# Interface swaps in a minibinder against stage V sporulation protein AE

The target was stage V sporulation protein AE from Proteinivoraceae, or possibly one domain of it.

Target sequence: MKKKVIIVTDGDEVAKKAIEIAVKEIGGRCISSSSGNPTLLTGEEIAQLIKKSKGEPVVVMVDDRGEAGQGNGEQVTEYLSKHREIEIIGALAVASNSPYVDGVHPEISILNNGQIVEEGAVDKNGVKIDSPLLYGDTVENLEKLGIKHIVGIGDIGKMGGKDDISKGVPITVKALKEILIRNNLHI

Starting 63-residue minibinder: MTEELLKRLKKYFNPEDVDAYEINGKYFIYVGNDFYKVPESALGWKDDKDLDEFLKKLKEYVQ

Predicted complex (target, then binder):
Amino acid sequence: MKKKVIIVTDGDEVAKKAIEIAVKEIGGRCISSSSGNPTLLTGEEIAQLIKKSKGEPVVVMVDDRGEAGQGNGEQVTEYLSKHREIEIIGALAVASNSPYVDGVHPEISILNNGQIVEEGAVDKNGVKIDSPLLYGDTVENLEKLGIKHIVGIGDIGKMGGKDDISKGVPITVKALKEILIRNNLHI
Amino acid sequence: MTEELLKRLKKYFNPEDVDAYEINGKYFIYVGNDFYKVPESALGWKDDKDLDEFLKKLKEYVQ
């Protein structure tokens, strides 16, 4: 049976703490390849950690930090997408203001007030934008790899206070729950 | 070494919530809902203070 994984295209320290809180709410597990270590983990090493996890979904946070002319987050995502023992059941595509990133077409996006937008995108503050494309770091290969249930979201753990850790990161929790619902998984 | 690391983890965390792994010469601990890489600097043979300091900071972080 394949281990169920959710990809999150954010790896900063605030997002890490937010995801750790959110996985407690859904009974999942979290792996961050960049936390507390200057050396990034390979897709193979992350896959081994996924297989050792005592629960699911396993949320894998990826980013391109620490790359040397290549995207480590993209390489990890591609490796996991091709792994025969791993099923990527969805992804959180995190919006950013980077002017040089490509976009992705979310199936849904979660606004900073918790409302769902079908086939639309948000900015880093979780506000709906007039584009079907969500722009963010490490988001562009999600569609190319055929990952289903791409959910757009603003800055995890932030969004002008709407997703704060002190509030239990309600927008991030809702986004993860929507992926589970679309896979007919109970919380 | 993972057995020794696990023994120390149980001093800081609920024994049912922890585990330890070695992957490619790197050491990882499972605490609650997350995996953490143990810094190589924390794994000194002659001075367990670095490991205890790391685990104390980790306990503060996860609480």

The target's site comprised a strand (Arg29, Cys30, Ile31), flanking helices carrying Lys17, Glu20, Glu45, Leu49 and Lys52, and nearby loops. All structures and outcomes came from computation, not experiment. Swaps were made in the binder, and each mutant was compared with the current lead, the best design up to that point.

## F28T and Y36R

With F28T and Y36R, the target was predicted to be held more weakly. Binder Phe28 had rested against target Leu41 and Leu49, and binder Tyr36 had hydrogen-bonded to target Glu20. The mutant could not be placed reliably, so lost hydrophobic cover was only a possible cause.

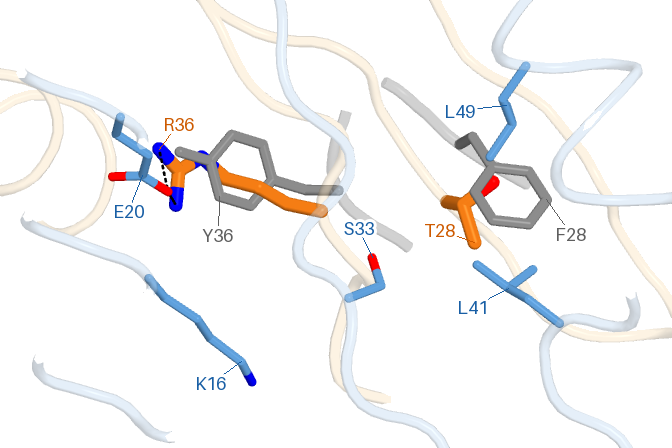
F28T and Y36R near target Glu20, Leu41 and Leu49, with old side chains gray, new ones orange and target residues blue. Throughout, dashed lines are the polar contacts of just the one model drawn; some don't hold up in repeat predictions, and the text doesn't count them.

## D19W and K26Y

For D19W with K26Y, the computed call was worse. Binder Lys26 had formed a salt bridge with target Glu45, whereas binder Asp19 had no steady partner. Tyrosine cannot supply that charge, although no dependable pose emerged to support this explanation.

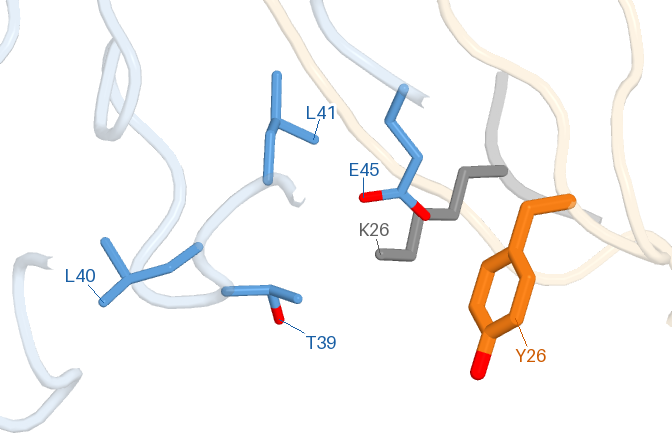
K26Y near target Leu41 and Glu45.

## I23H, K26Q, Y30W and Y36T

The mutant carrying I23H, K26Q, Y30W and Y36T was a weaker predicted binder than the current lead. The original residues had packed against target Leu49 and made polar contacts with target Glu45, Arg29 and Glu20. The new pose was uncertain, and no single swap could be blamed.

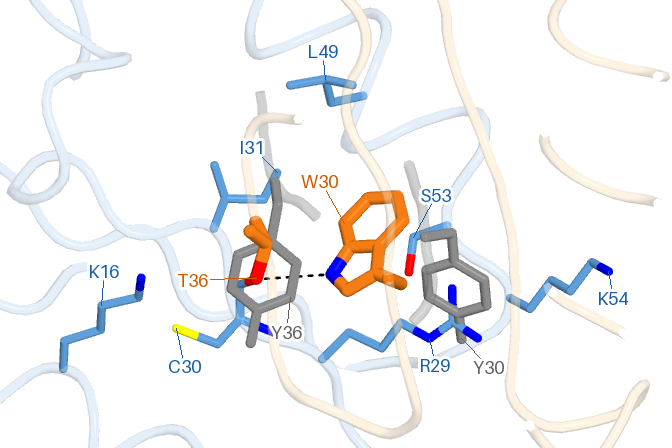
Y30W and Y36T near target Lys16, Arg29 and Lys54.

## F35R

Checked in silico, F35R looked like a downgrade. Binder Phe35, on strand 3, had paired its backbone with target Cys30 and lain against target Ile31, Leu49, Lys52 and Ser53. Arginine gave no trustworthy pose, suggesting that this partly hydrophobic patch accommodated its charge poorly.

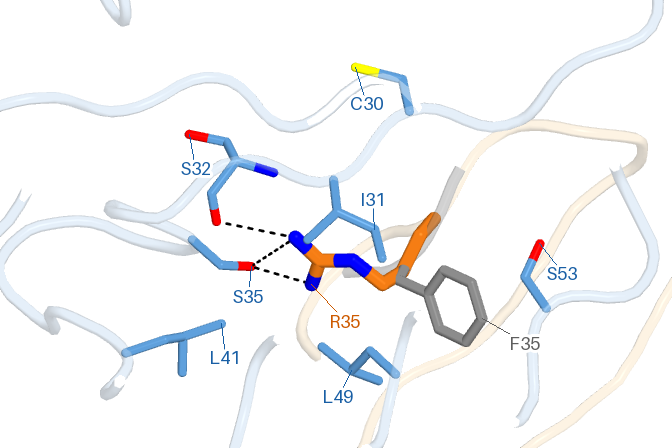
F35R near target Cys30, Ile31 and Leu49.

## D34L and K37Q

The binder was altered by D34L and K37Q, and its predicted grip tightened greatly. On strand 3, binder Leu34 lay against target Glu20 as the aspartate had, but probably relieved repulsion between like charges. Binder residue 37 traded packing on target Asn37 for hydrogen bonds to target Ser33 and Thr39. Either swap could have contributed, and both entered the current lead.

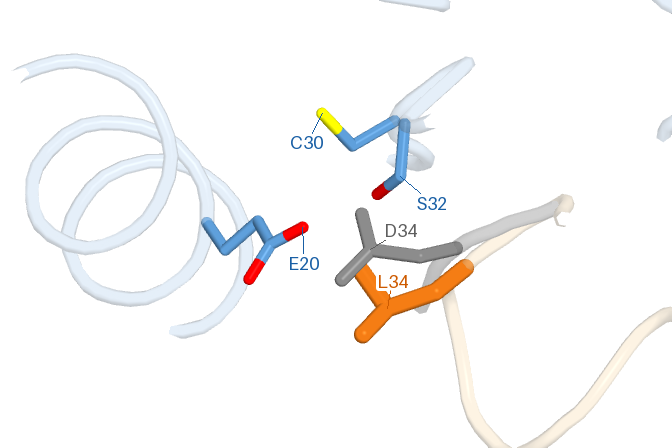
D34L near target Glu20, Cys30 and Ser32.

## F35Y and Q37L

The pair F35Y and Q37L underperformed the current lead in the model. Binder Tyr35 kept the backbone bond to target Cys30 but lost those to target Ser32 and Ser33, along with packing on target Lys52. Binder Leu37 exchanged hydrogen bonds for contact with target Leu40, perhaps too little compensation.

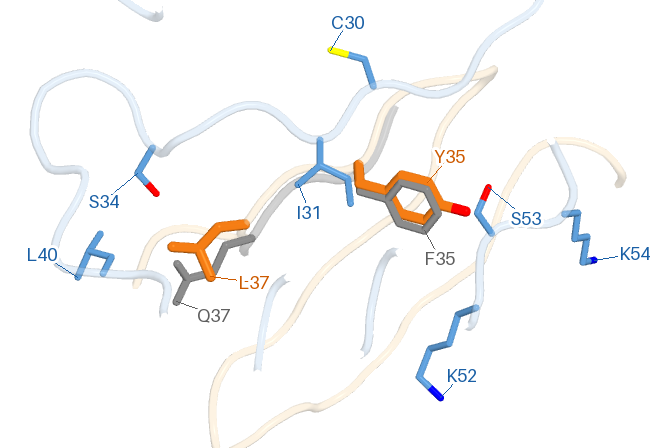
F35Y and Q37L near target Ile31, Leu40 and Lys52.

## N33G

With N33G, the target was expected to be held more tightly, and the swap was carried forward. Binder Gly33 retained the backbone bond to target Cys30 while giving up contacts with target Lys24, Gly28 and Arg29. Contacts did not explain the gain; glycine may have let the loop turn with less strain.

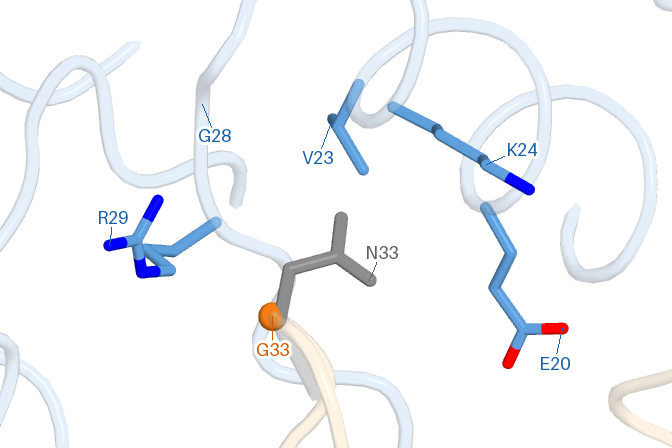
N33G near target Lys24, Gly28 and Arg29.

## I23H, F35W, Y36W and V62E

For I23H, F35W, Y36W and V62E, the computed call was far worse, with no reliable placement. Binder Ile23 had lain along target Glu45, Gln48 and Leu49, and binder Phe35 and Tyr36 against target Ile31 and Ser32, respectively. Adjacent tryptophans may have crowded the interface, though they were not tested apart from the other swaps.

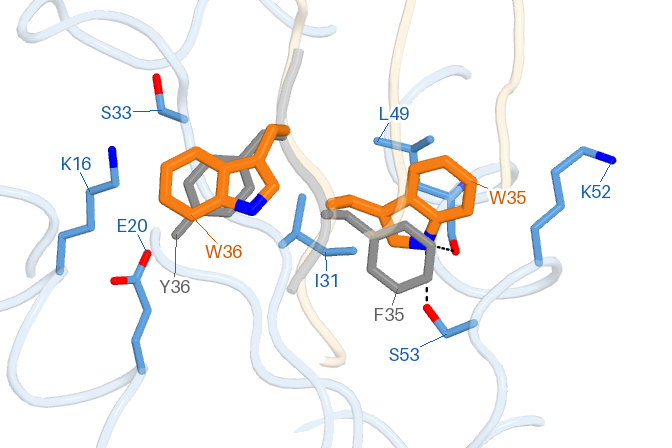
F35W and Y36W near target Glu20, Ile31 and Lys52.

## L34D and Y61R

The L34D and Y61R mutant was a much weaker predicted binder. Binder Arg61 formed a salt bridge with target Glu20 but lost the tyrosine's contacts with target Lys17. Binder Asp34 hydrogen-bonded to the target Cys30 backbone, while binder Gly33 and Tyr36 lost their hydrogen bonds. Returning an acid near target Glu20 may have unsettled this region.

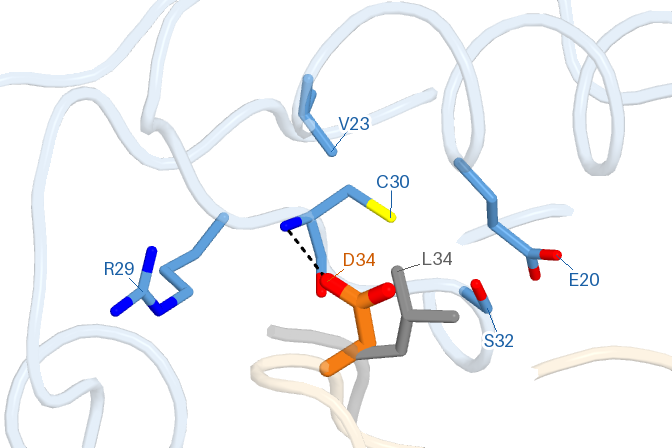
L34D near target Glu20 and Cys30.

## L34K, F35N, Q37G and Y61M

In silico, L34K, F35N, Q37G and Y61M looked like a large downgrade. The swaps removed side chains that had packed against target Lys17, Glu20 and Ile31. Glycine may also have destabilized binder strand 3, but the pose was too uncertain to interpret.

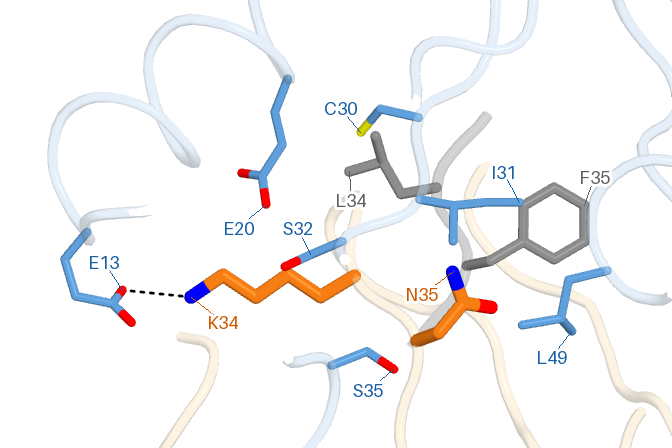
F35N and L34K near target Glu20, Cys30 and Ile31.

## G33N and F35H

The binder received G33N and F35H, and its modelled grip loosened sharply. Binder Asn33 regained target Lys24 and Gly28, while binder His35 lost the backbone bonds to target Ser32 and Ser33 and packing on target Lys52 and Ser53. Reversing the glycine swap and introducing a more polar ring may both have been costly.

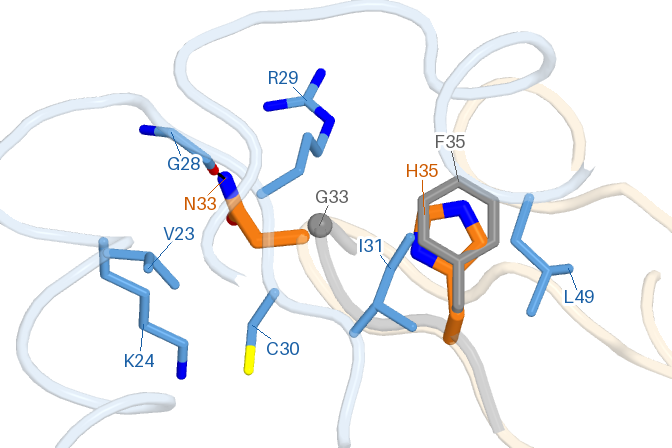
F35H and G33N near target Lys24, Gly28 and Ile31.

## Y21F, I23F, L34S and Y36F

The set Y21F, I23F, L34S and Y36F fell below the current lead in the prediction. Binder Phe21 still met target Lys52, and binder Phe23 gained that contact while losing target Glu45. Binder Ser34 bonded to target Ser32 instead of packing on target Glu20, to which binder Phe36 could not hydrogen-bond. Poorer engagement of that glutamate was one plausible cause.

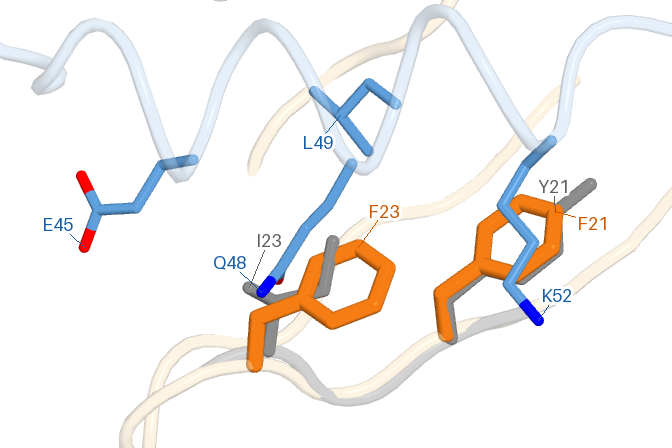
I23F and Y21F near target Gln48, Leu49 and Lys52.

## E4K, Y30D, F35M and V62L

With E4K, Y30D, F35M and V62L, a tighter hold on the target was predicted, and all four joined the current lead. Binder Asp30 made a salt bridge with target Arg29 in place of the tyrosine's hydrogen bond, and binder Asp19 gained one with target Lys54. Binder Met35 preserved the backbone pairing and lay against target Ile31 and Leu49. Binder Lys4 had no steady partner and binder Leu62 only grazed target Lys17, so charge matching and flexible packing seemed the likelier contributors.

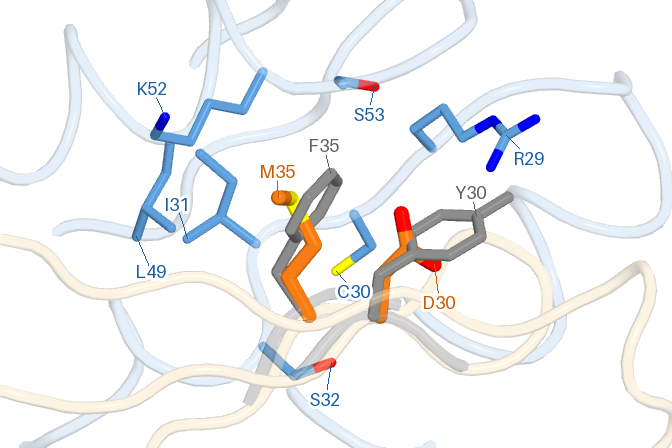
F35M and Y30D near target Arg29, Ile31 and Leu49.

## R8K and D50T

For R8K with D50T, the computed call was no real difference, and neither was kept. Both sat in binder helices, without steady target contact before or after.

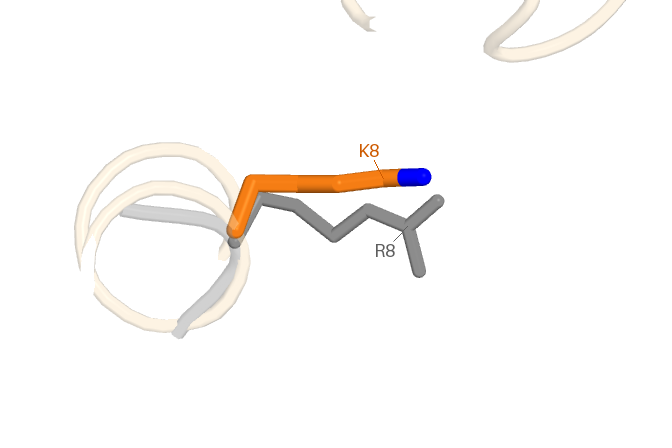
R8K, with no target residue near enough to be drawn.

## Q37E

The Q37E mutant was predicted to bind about as well as the current lead, which was retained. By this stage binder Gln37 only brushed target Ser33 and Leu41. Glutamate made a backbone hydrogen bond to target Ser33, apparently to little effect.

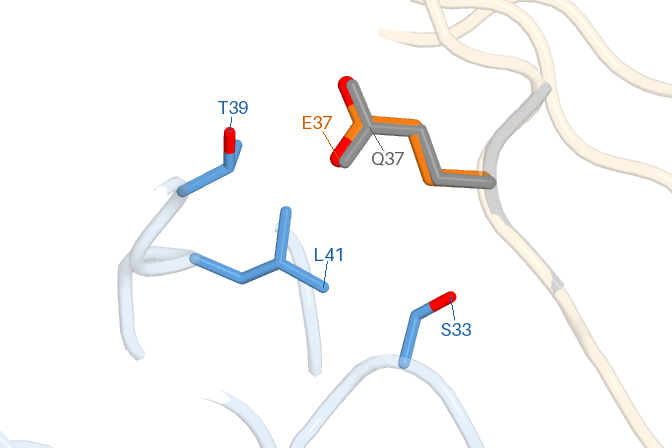
Q37E near target Ser33, Thr39 and Leu41.

## G32R and M35I

Checked computationally, G32R with M35I looked neutral and was not adopted. Binder Arg32, like the glycine, scarcely reached target Arg29. Binder Ile35 lost the backbone bond to target Ser33 but still covered target Ile31 and Leu49, suggesting that another aliphatic side chain could serve.

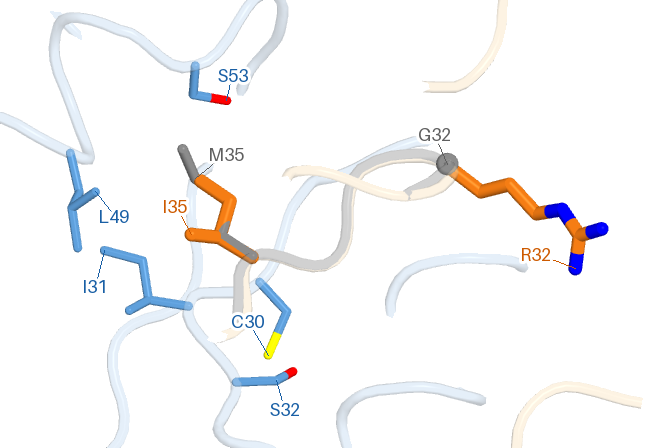
M35I and G32R near target Cys30, Ile31 and Leu49.

## I23N, N24M, Y36K and Q37A

The binder was altered by I23N, N24M, Y36K and Q37A, and its predicted grip loosened greatly. Binder Asn23 replaced broad helix packing with a hydrogen bond to the target Glu45 backbone. Binder Met24 and Lys36 lost hydrogen bonds to target Glu44 and Glu20, respectively. New contacts, including those of binder Ala37 with target Asn37 and Pro38, apparently did not compensate.

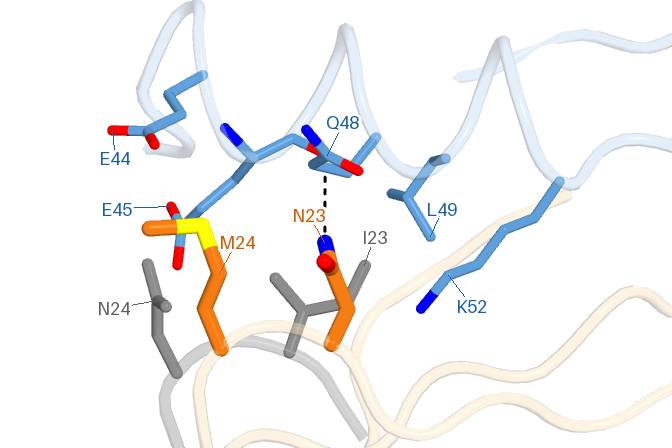
I23N and N24M near target Glu44, Glu45 and Leu49.

## What the predictions favored

The best design carried E4K, Y30D, N33G, D34L, F35M, K37Q and V62L. Its interface was confidently modelled, and it was predicted to bind far better than the start.

Final sequence: MTEKLLKRLKKYFNPEDVDAYEINGKYFIDVGGLMYQVPESALGWKDDKDLDEFLKKLKEYLQ

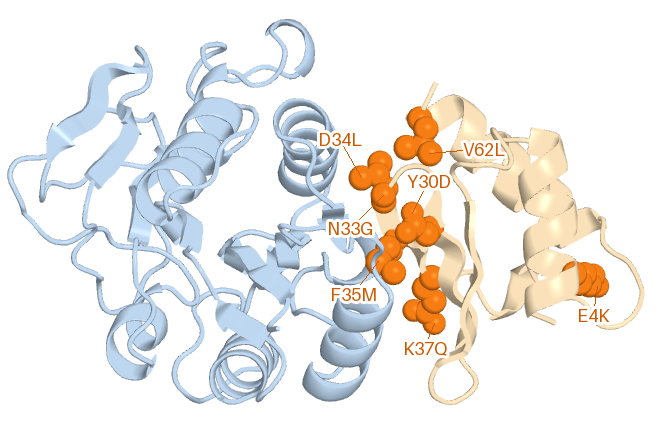
The final complex, with the target pale blue, the binder pale orange and side chains that differ from the start as orange spheres.

The predictions favored a binder whose strand 3 and preceding loop paired with the backbone of target Cys30, Ser32 and Ser33. In the binder, this went with glycine at 33, leucine at 34 and a nonpolar methionine or isoleucine at 35, while 37 tolerated glutamine or glutamate. Among the gains, only that of glycine was isolated.

Around this core, the favored design set binder Ile23 and Phe28 against target Leu49, and binder Tyr36 and Tyr61 in hydrogen bonds with target Glu20. Binder Asp19, Lys26 and Asp30 complemented the charges of target Lys54, Glu45 and Arg29, respectively.

The predictions disfavored arginine at binder position 35. On the weaker evidence of combined swaps, they also argued against polar or bulkier residues there, charged or polar residues at binder position 34, and replacing binder Ile23, Lys26, Tyr36 or Tyr61.